A histidine sits on one of the target's strands, beside a patch of leucines, valines and alanines formed by strands and a helix. The target is UPF0235 protein A3840_02065 from Alphaproteobacteria, possibly a single domain of it, and the binder is a nanobody. All structures and binding outcomes here are computational predictions, not measurements.

Target sequence: MQASGLILHVRVTPNAGRDAIMGVESRDDGTSVLRVRVAAVPDKGKANAALMALLARALDVPKSSLSLVSGETGRIKALAVKGDADLLAARARALA

Starting nanobody: QVQLQESGGGLVQPGGSLRLSCAASGFSSSTERMRWYRQAPGEEREFVAFIRWSDGSTNYADSVKGRFTISRDNGKNTLYLQMNSLKPEDTAVYFCVAELAPFLQSWGQGTQVTVSS

Predicted starting complex, target first:
Amino acid sequence: MQASGLILHVRVTPNAGRDAIMGVESRDDGTSVLRVRVAAVPDKGKANAALMALLARALDVPKSSLSLVSGETGRIKALAVKGDADLLAARARALA
Amino acid sequence: QVQLQESGGGLVQPGGSLRLSCAASGFSSSTERMRWYRQAPGEEREFVAFIRWSDGSTNYADSVKGRFTISRDNGKNTLYLQMNSLKPEDTAVYFCVAELAPFLQSWGQGTQVTVSS
Repeated sequence: MQASGLILHVRVTPNAGRDAIMGVESRDDGTSVLRVRVAAVPDKGKANAALMALLARALDVPKSSLSLVSGETGRIKALAVKGDADLLAARARALA
Repeated sequence: QVQLQESGGGLVQPGGSLRLSCAASGFSSSTERMRWYRQAPGEEREFVAFIRWSDGSTNYADSVKGRFTISRDNGKNTLYLQMNSLKPEDTAVYFCVAELAPFLQSWGQGTQVTVSS
């Protein structure tokens, strides 16, 4: 069940050369994901922690405002984010 | 805060009609791409309908095509789903979804639609 509120969709590549945001990828269903690389290995928890830290910095939000909603073990993840929707939308567009 | 509030759900007999509304609060100009999704108990969410504001284009899941119509109120930030010829298989919680930016969506809490005799 997907949480209500503000949801980020990302595709994560773990065990990369460095943490980096790679831009937006359009999906077949007409939606988009943010492509993200993390240096952390795909060990359960490490890649997710690195992802959340990177996103918190990129969106200028506290790490505690992010929580994983789906995709715990997958590459496509949905994260709930708390914050001002207009500010977050502007910051998200800047990452695209 | 951007919030989506669905309303208009309820109990209706097969063959009946309902009109769902989704009121947006806190939006500025970020409602270009909006969708309805639905989720029946124990199932994954299912796409229902899409509308793009700028060109008025729409898209529907095959299961609802010809029966459901998505629309928007130009003067208000309100999304509608007109549901006609309702069937028991349309029973679900219906969610309003706005794409605020690529990869960032706002989801409502949903409104229950139950089609039963």

Numbering runs sequentially along each chain and follows no antibody scheme. At the start, the binder's CDR3 loop pairs its backbone with target Ile7 and His9, the histidine above. Each trial makes substitutions in the incumbent, the best design so far.

Q: Binder Leu100 forms a backbone hydrogen bond with target Arg93, and binder Phe103 nestles among target Leu8, Val24, Val33, Leu34, Ala92 and Leu95. What happens with tryptophan in place of Leu100 and valine in place of Phe103?

A: The pair ranks lower. Tryptophan keeps the bond and adds target Leu6 and Ala85, but valine no longer reaches Ala92 or Leu95. Valine may be too short to span the pocket, though either substitution could be responsible.

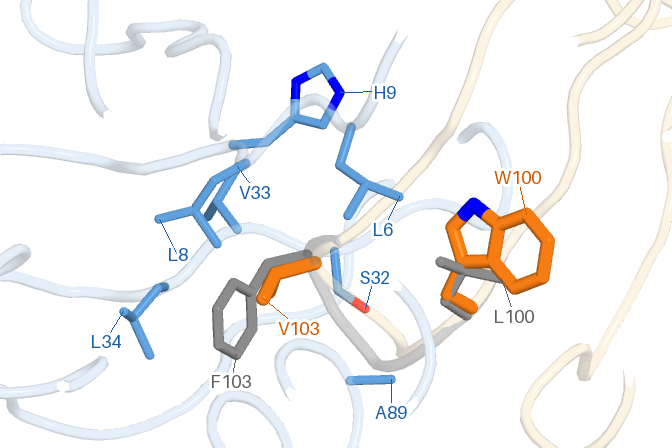
Tryptophan in place of Leu100 and valine in place of Phe103 near target Leu6, Leu8 and Leu34, with old side chains gray, new ones orange and target residues blue. Each close-up shows one of several predicted models, with close polar atoms joined by dashes; the discussion ignores those that don't recur across predictions.

Q: Binder Pro102 rests on target Val24, next to the pocket holding Phe103. How about asparagine in place of Pro102 and methionine in place of Phe103?

A: The calculation disfavors this. Asparagine only grazes the target, while methionine keeps most pocket contacts but loses Leu95. Trading two rings for flexible side chains may loosen the loop's fit.

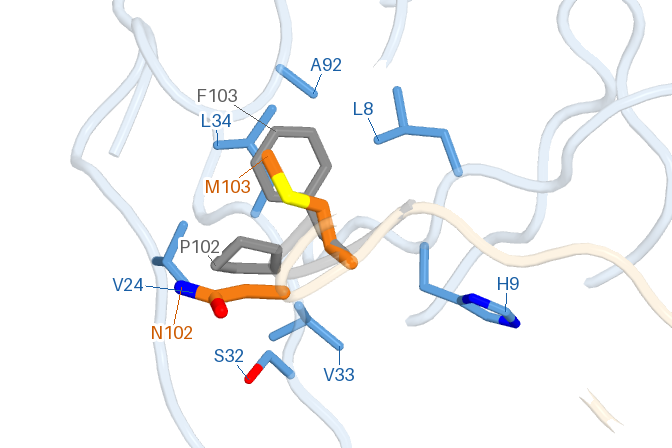
Asparagine in place of Pro102 and methionine in place of Phe103, near target Leu8, Val24 and Leu34.

Q: Binder Phe103 lies against target Leu8, Val24 and Leu34. What does arginine in place of Phe103 do alone?

A: It is predicted to weaken binding greatly, and no reliable bound arrangement emerges. Burying a positive charge among hydrocarbon side chains is probably too costly.

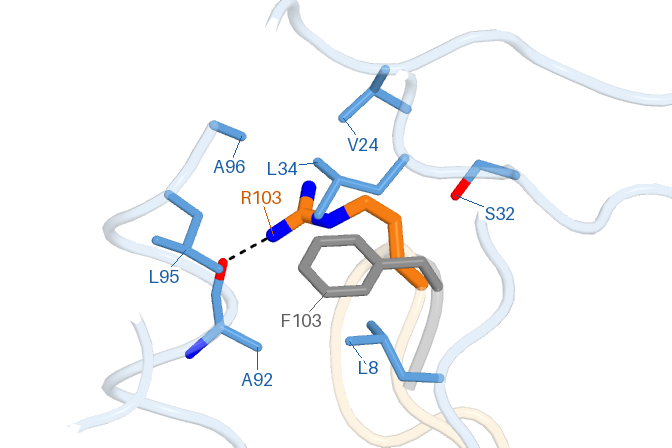
Arginine in place of Phe103, with target Leu8, Val24 and Leu34.

Q: Binder Arg35 hydrogen-bonds to the backbone of target Gly30, and binder Leu104 touches target Leu8, Leu88, Ala89 and Ala92. What follows from tyrosine in place of both Arg35 and Leu104?

A: The design ranks far lower. Tyr35 loses the bond and leans on target Thr31, while Tyr104 adds target Leu6 and Val81. The lost bond could be to blame, as could a bulky ring with a hydroxyl forced into a nonpolar space.

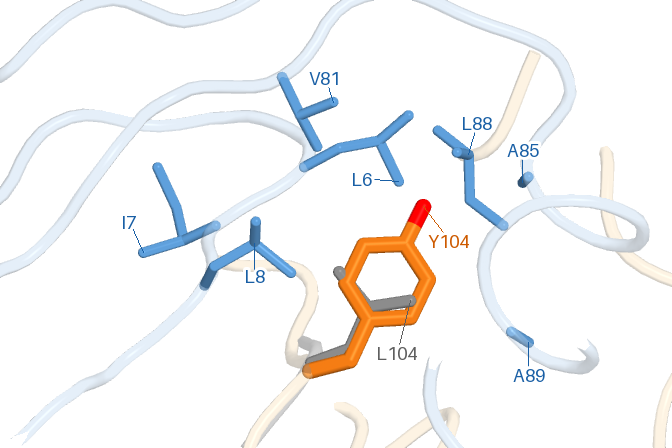
Tyrosine in place of Leu104, among target Leu6, Leu8, Val81 and Leu88.

Q: Binder Ser28 brushes target Asp86, and binder Phe103 both fills its pocket and pairs backbones with target His9. What about threonine in place of Ser28 and leucine in place of Phe103?

A: Binding is predicted to weaken. Threonine gains a hydrogen bond to Asp86, but leucine loses target Ala92, Leu95 and the His9 pairing. Hydrophobicity alone may not replace the ring's size and shape.

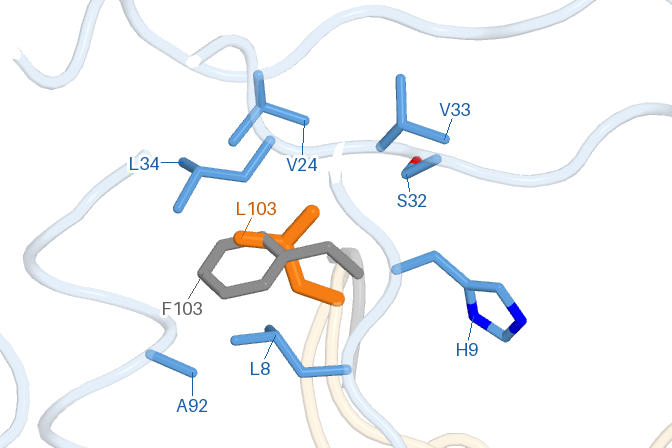
Leucine in place of Phe103, near target Leu8, His9 and Ala92.

Q: Binder Thr31, in CDR1, has no lasting contact with the target. Does isoleucine in place of Thr31 matter?

A: The rank is essentially unchanged, so the incumbent stays. Isoleucine finds no steady partner either, and the contacts that shift elsewhere have no evident net effect.

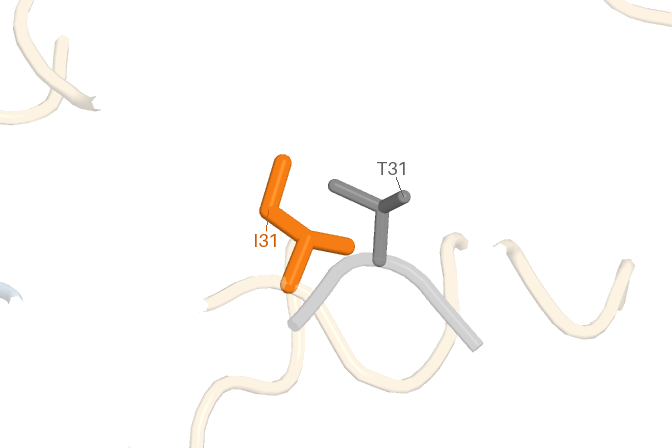
Isoleucine in place of Thr31, with no target residue near enough to draw.

Q: Binder Ala101 touches target Ala89, and binder Pro102 touches target Val24. What comes of serine in place of both Ala101 and Pro102?

A: This version is disfavored by the calculation. Both serines only skim the target, and binder Phe103 and Leu104 lose some helix contact. Removing proline's rigidity may unsettle the loop, although the two effects cannot be separated.

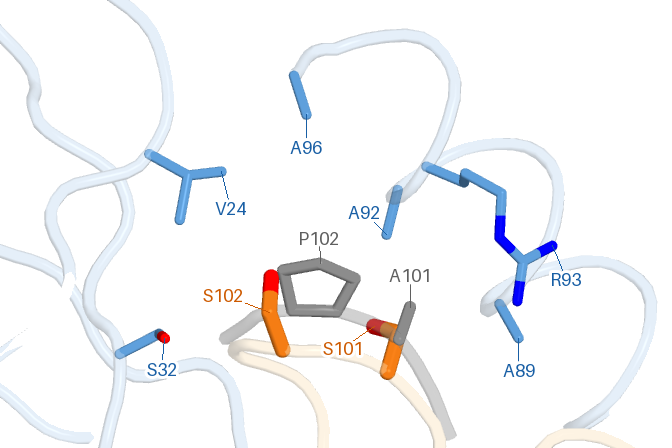
Serine in place of Ala101 and Pro102, near target Val24, Ala89 and Ala92.

Q: Binder Ala101 sits against Ala89 on the target's helix. How does valine in place of Ala101 fare?

A: It ranks about level and is not kept. Valine meets target Arg93 instead, while binder Leu100 picks up Ala89. There seems to be room for a small branched side chain.

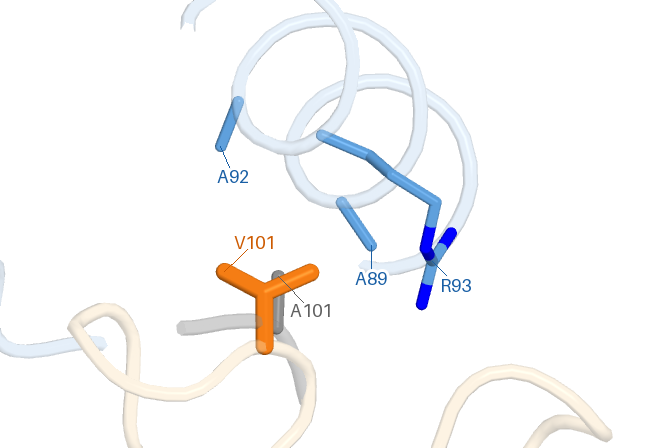
Valine in place of Ala101, beside target Ala89, Ala92 and Arg93.

Q: Binder Ala101 contacts target Ala89, while binder Gln105 pairs backbones with target Ile7 and lies against His9. What about threonine in place of Ala101 and aspartate in place of Gln105?

A: The calculation favors the pair, and both join the incumbent. Aspartate keeps the pairing and hydrogen-bonds to His9, while threonine touches the helix only lightly. Binder Ser30 also gains hydrogen bonds to target Asp86. A carboxylate is a natural partner for histidine, but neither substitution is tested alone.

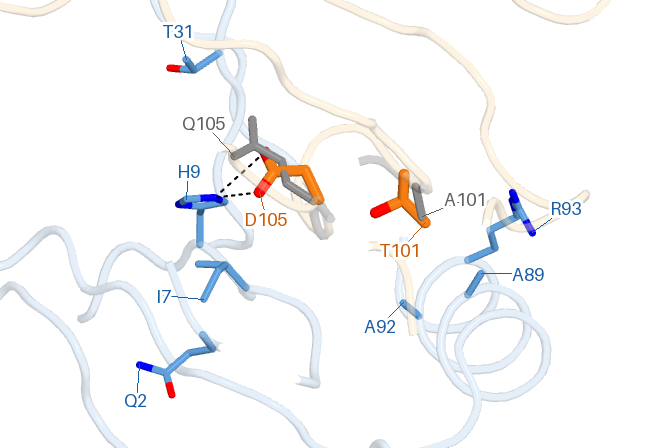
Threonine in place of Ala101 and aspartate in place of Gln105, with target Ile7, His9 and Ala89.

Q: Binder Ser29 makes glancing contact with target Asp86. What is the effect of threonine in place of Ser29?

A: The prediction hardly moves, and serine stays. Threonine remains at the fringe, near target Asp86 and Arg93. Binder Ser30 loses hydrogen bonds to both, perhaps offset by new contacts elsewhere.

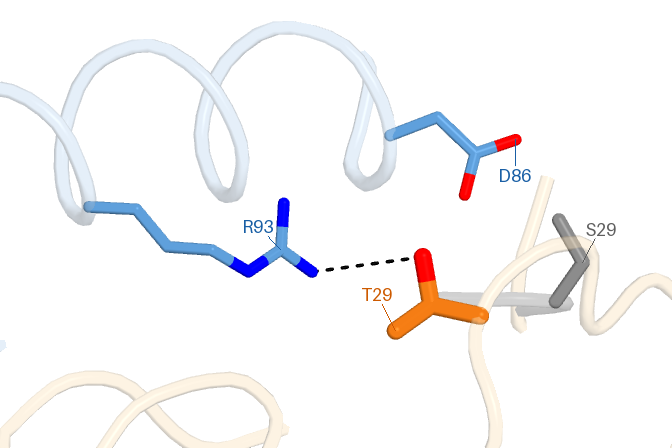
Threonine in place of Ser29, near target Asp86 and Arg93.

Q: Binder Ser30 hydrogen-bonds to target Asp86 and Arg93, and binder Phe103 occupies the pocket around target Leu8. What happens with threonine in place of Ser30 and arginine in place of Phe103?

A: The combination is strongly disfavored, and the complex cannot be modelled with confidence. Arginine has the same effect alone, so little can be concluded about threonine.

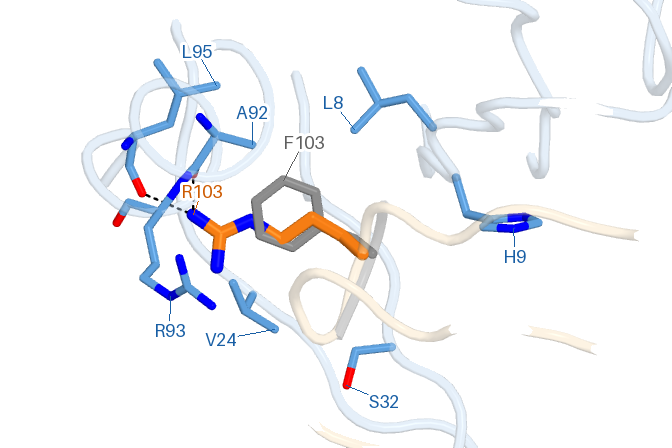
Arginine in place of Phe103, with target Leu8, Val24 and Ala92.

Q: Binder Leu100 now touches target Leu6, Ala85 and Ala89, and its backbone bonds to Arg93. What does phenylalanine in place of Leu100 do?

A: It is predicted to strengthen binding and is carried forward. The ring keeps the same partners, and binder Thr101 settles against target Ala92 and Arg93. A broader face probably covers this nonpolar surface better. The earlier tryptophan comes paired with valine at 103, so its own merit is unknown.

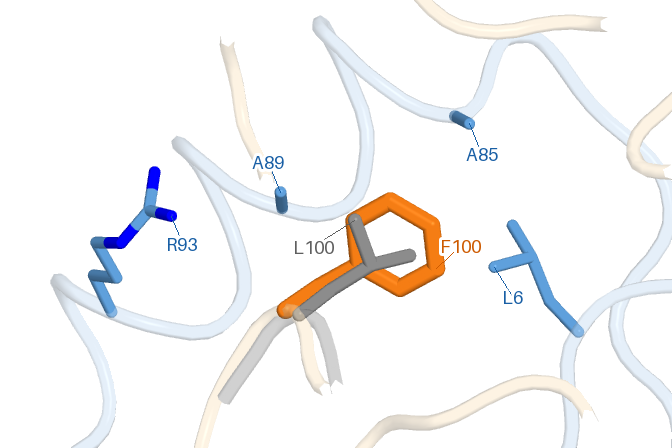
Phenylalanine in place of Leu100, against target Leu6, Ala85, Ala89 and Arg93.

Q: Binder Phe27 grazes target Ala85 and Asp86, and binder Leu104 rests on target Leu6 and Leu8. How about aspartate in place of Phe27 and phenylalanine in place of Leu104?

A: The result ranks much lower. Phe104 reaches further, to target Ile7, Val81 and the helix, while Asp27 just brushes Asp86. The new ring may crowd the interface despite its added contacts, or the two aspartates may repel.

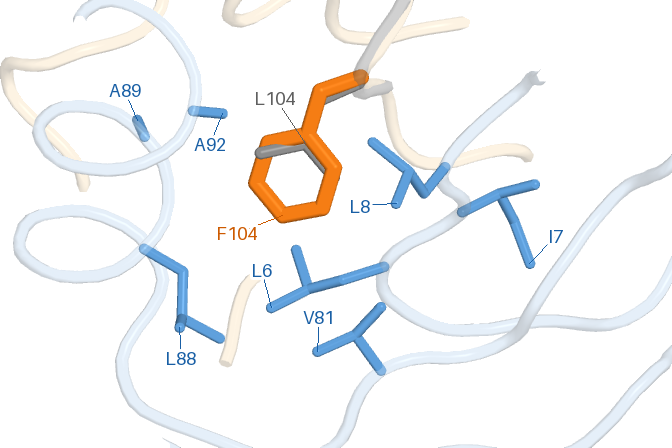
Phenylalanine in place of Leu104, among target Leu6, Leu8, Val81 and Leu88.

Q: Binder Ser28 hydrogen-bonds to target Asp86, and binder Asp105 to target His9. What follows from threonine in place of Ser28 and tyrosine in place of Asp105?

A: The calculation shows no real preference, and the incumbent stands. Threonine preserves the Asp86 bonds. Tyrosine keeps the backbone pairing with target Ile7, lies against target His9 and Thr31, and bonds to the backbone of target Ser32. These contacts may make up for the lost His9 hydrogen bond.

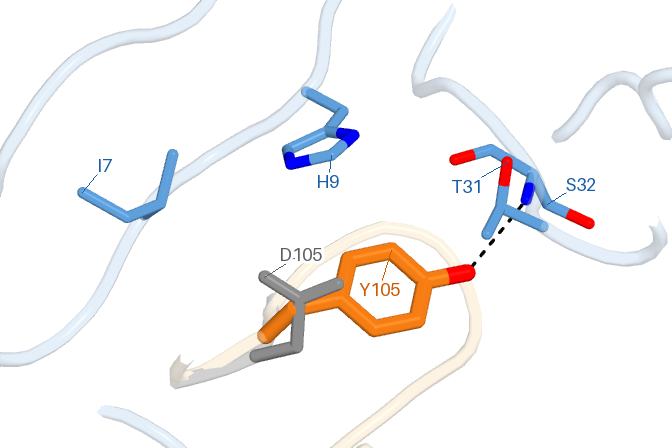
Tyrosine in place of Asp105, with target Ile7, His9, Thr31 and Ser32.

Q: Binder Ser30 bonds to target Asp86 and Arg93, and binder Leu104 touches target Leu6 and Leu8. What about leucine in place of Ser30 and tyrosine in place of Leu104?

A: Predicted binding weakens sharply, leaving no trustworthy model of the complex. Leucine lacks the hydroxyl that engages Asp86, and tyrosine may again be too bulky. Either could account for the drop.

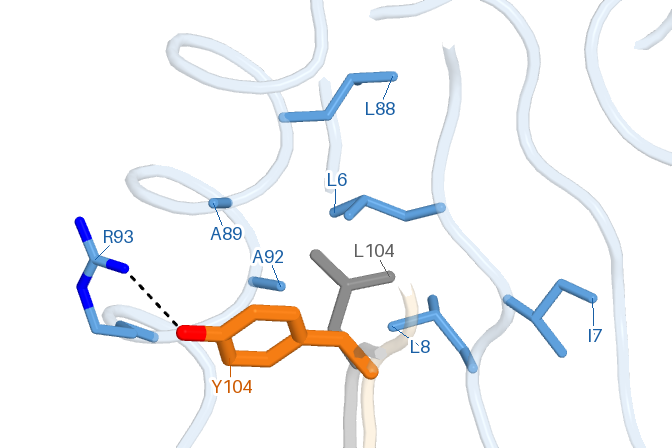
Tyrosine in place of Leu104, near target Leu6, Leu8 and Leu88.

Q: Binder Arg35 bonds to the backbone of target Gly30, and binder Phe103 spans the pocket from target Leu8 to Ala92 and Ala96. What comes of lysine in place of Arg35 and tyrosine in place of Phe103?

A: The design ranks higher and becomes the incumbent. Lysine retains the Gly30 bond. Tyrosine keeps the ring's contacts and adds a hydrogen bond to the backbone of Ala92, which plausibly satisfies its hydroxyl. Lysine may share the credit.

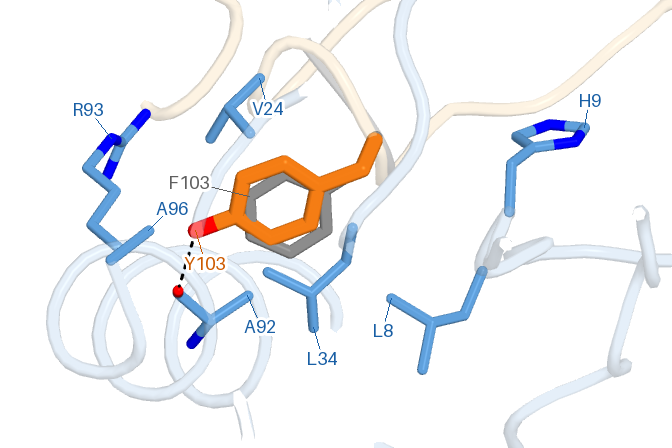
Tyrosine in place of Phe103, among target Leu8, Val24, Leu34 and Ala92.

That design is the best overall, ranking far above the start with a confidently predicted interface. It carries Lys35, Phe100, Thr101, Tyr103 and Asp105.

Final nanobody: QVQLQESGGGLVQPGGSLRLSCAASGFSSSTERMKWYRQAPGEEREFVAFIRWSDGSTNYADSVKGRFTISRDNGKNTLYLQMNSLKPEDTAVYFCVAEFTPYLDSWGQGTQVTVSS

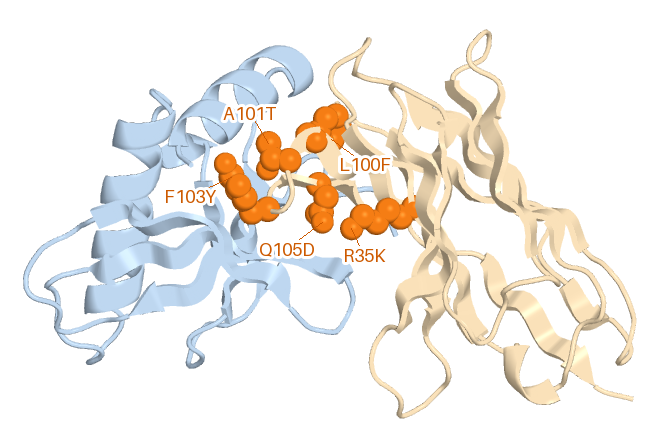
The final complex, with the target pale blue, the binder pale orange and side chains that differ from the start as orange spheres.

For this target, the predictions favor a CDR3 that pairs its backbone with target Ile7 and His9 while covering the nonpolar patch. Binder position 103 wants an aromatic ring, with tyrosine also able to bond to target Ala92. Position 100 suits phenylalanine, 101 accepts a small side chain, and 104 does best as leucine. At 105, aspartate can engage target His9, though tyrosine appears tolerated. Around this core, the favored design has serines at binder 28 and 30 bonding to target Asp86, binder Glu32 forming a salt bridge with target Arg93, and lysine at binder 35 bonding to target Gly30.

The clearest thing to avoid is arginine at binder 103. Designs with valine, leucine or methionine there, an aromatic ring at 104, or no proline at 102 also rank lower, though each carries a second substitution. More contacts alone do not ensure stronger predicted binding.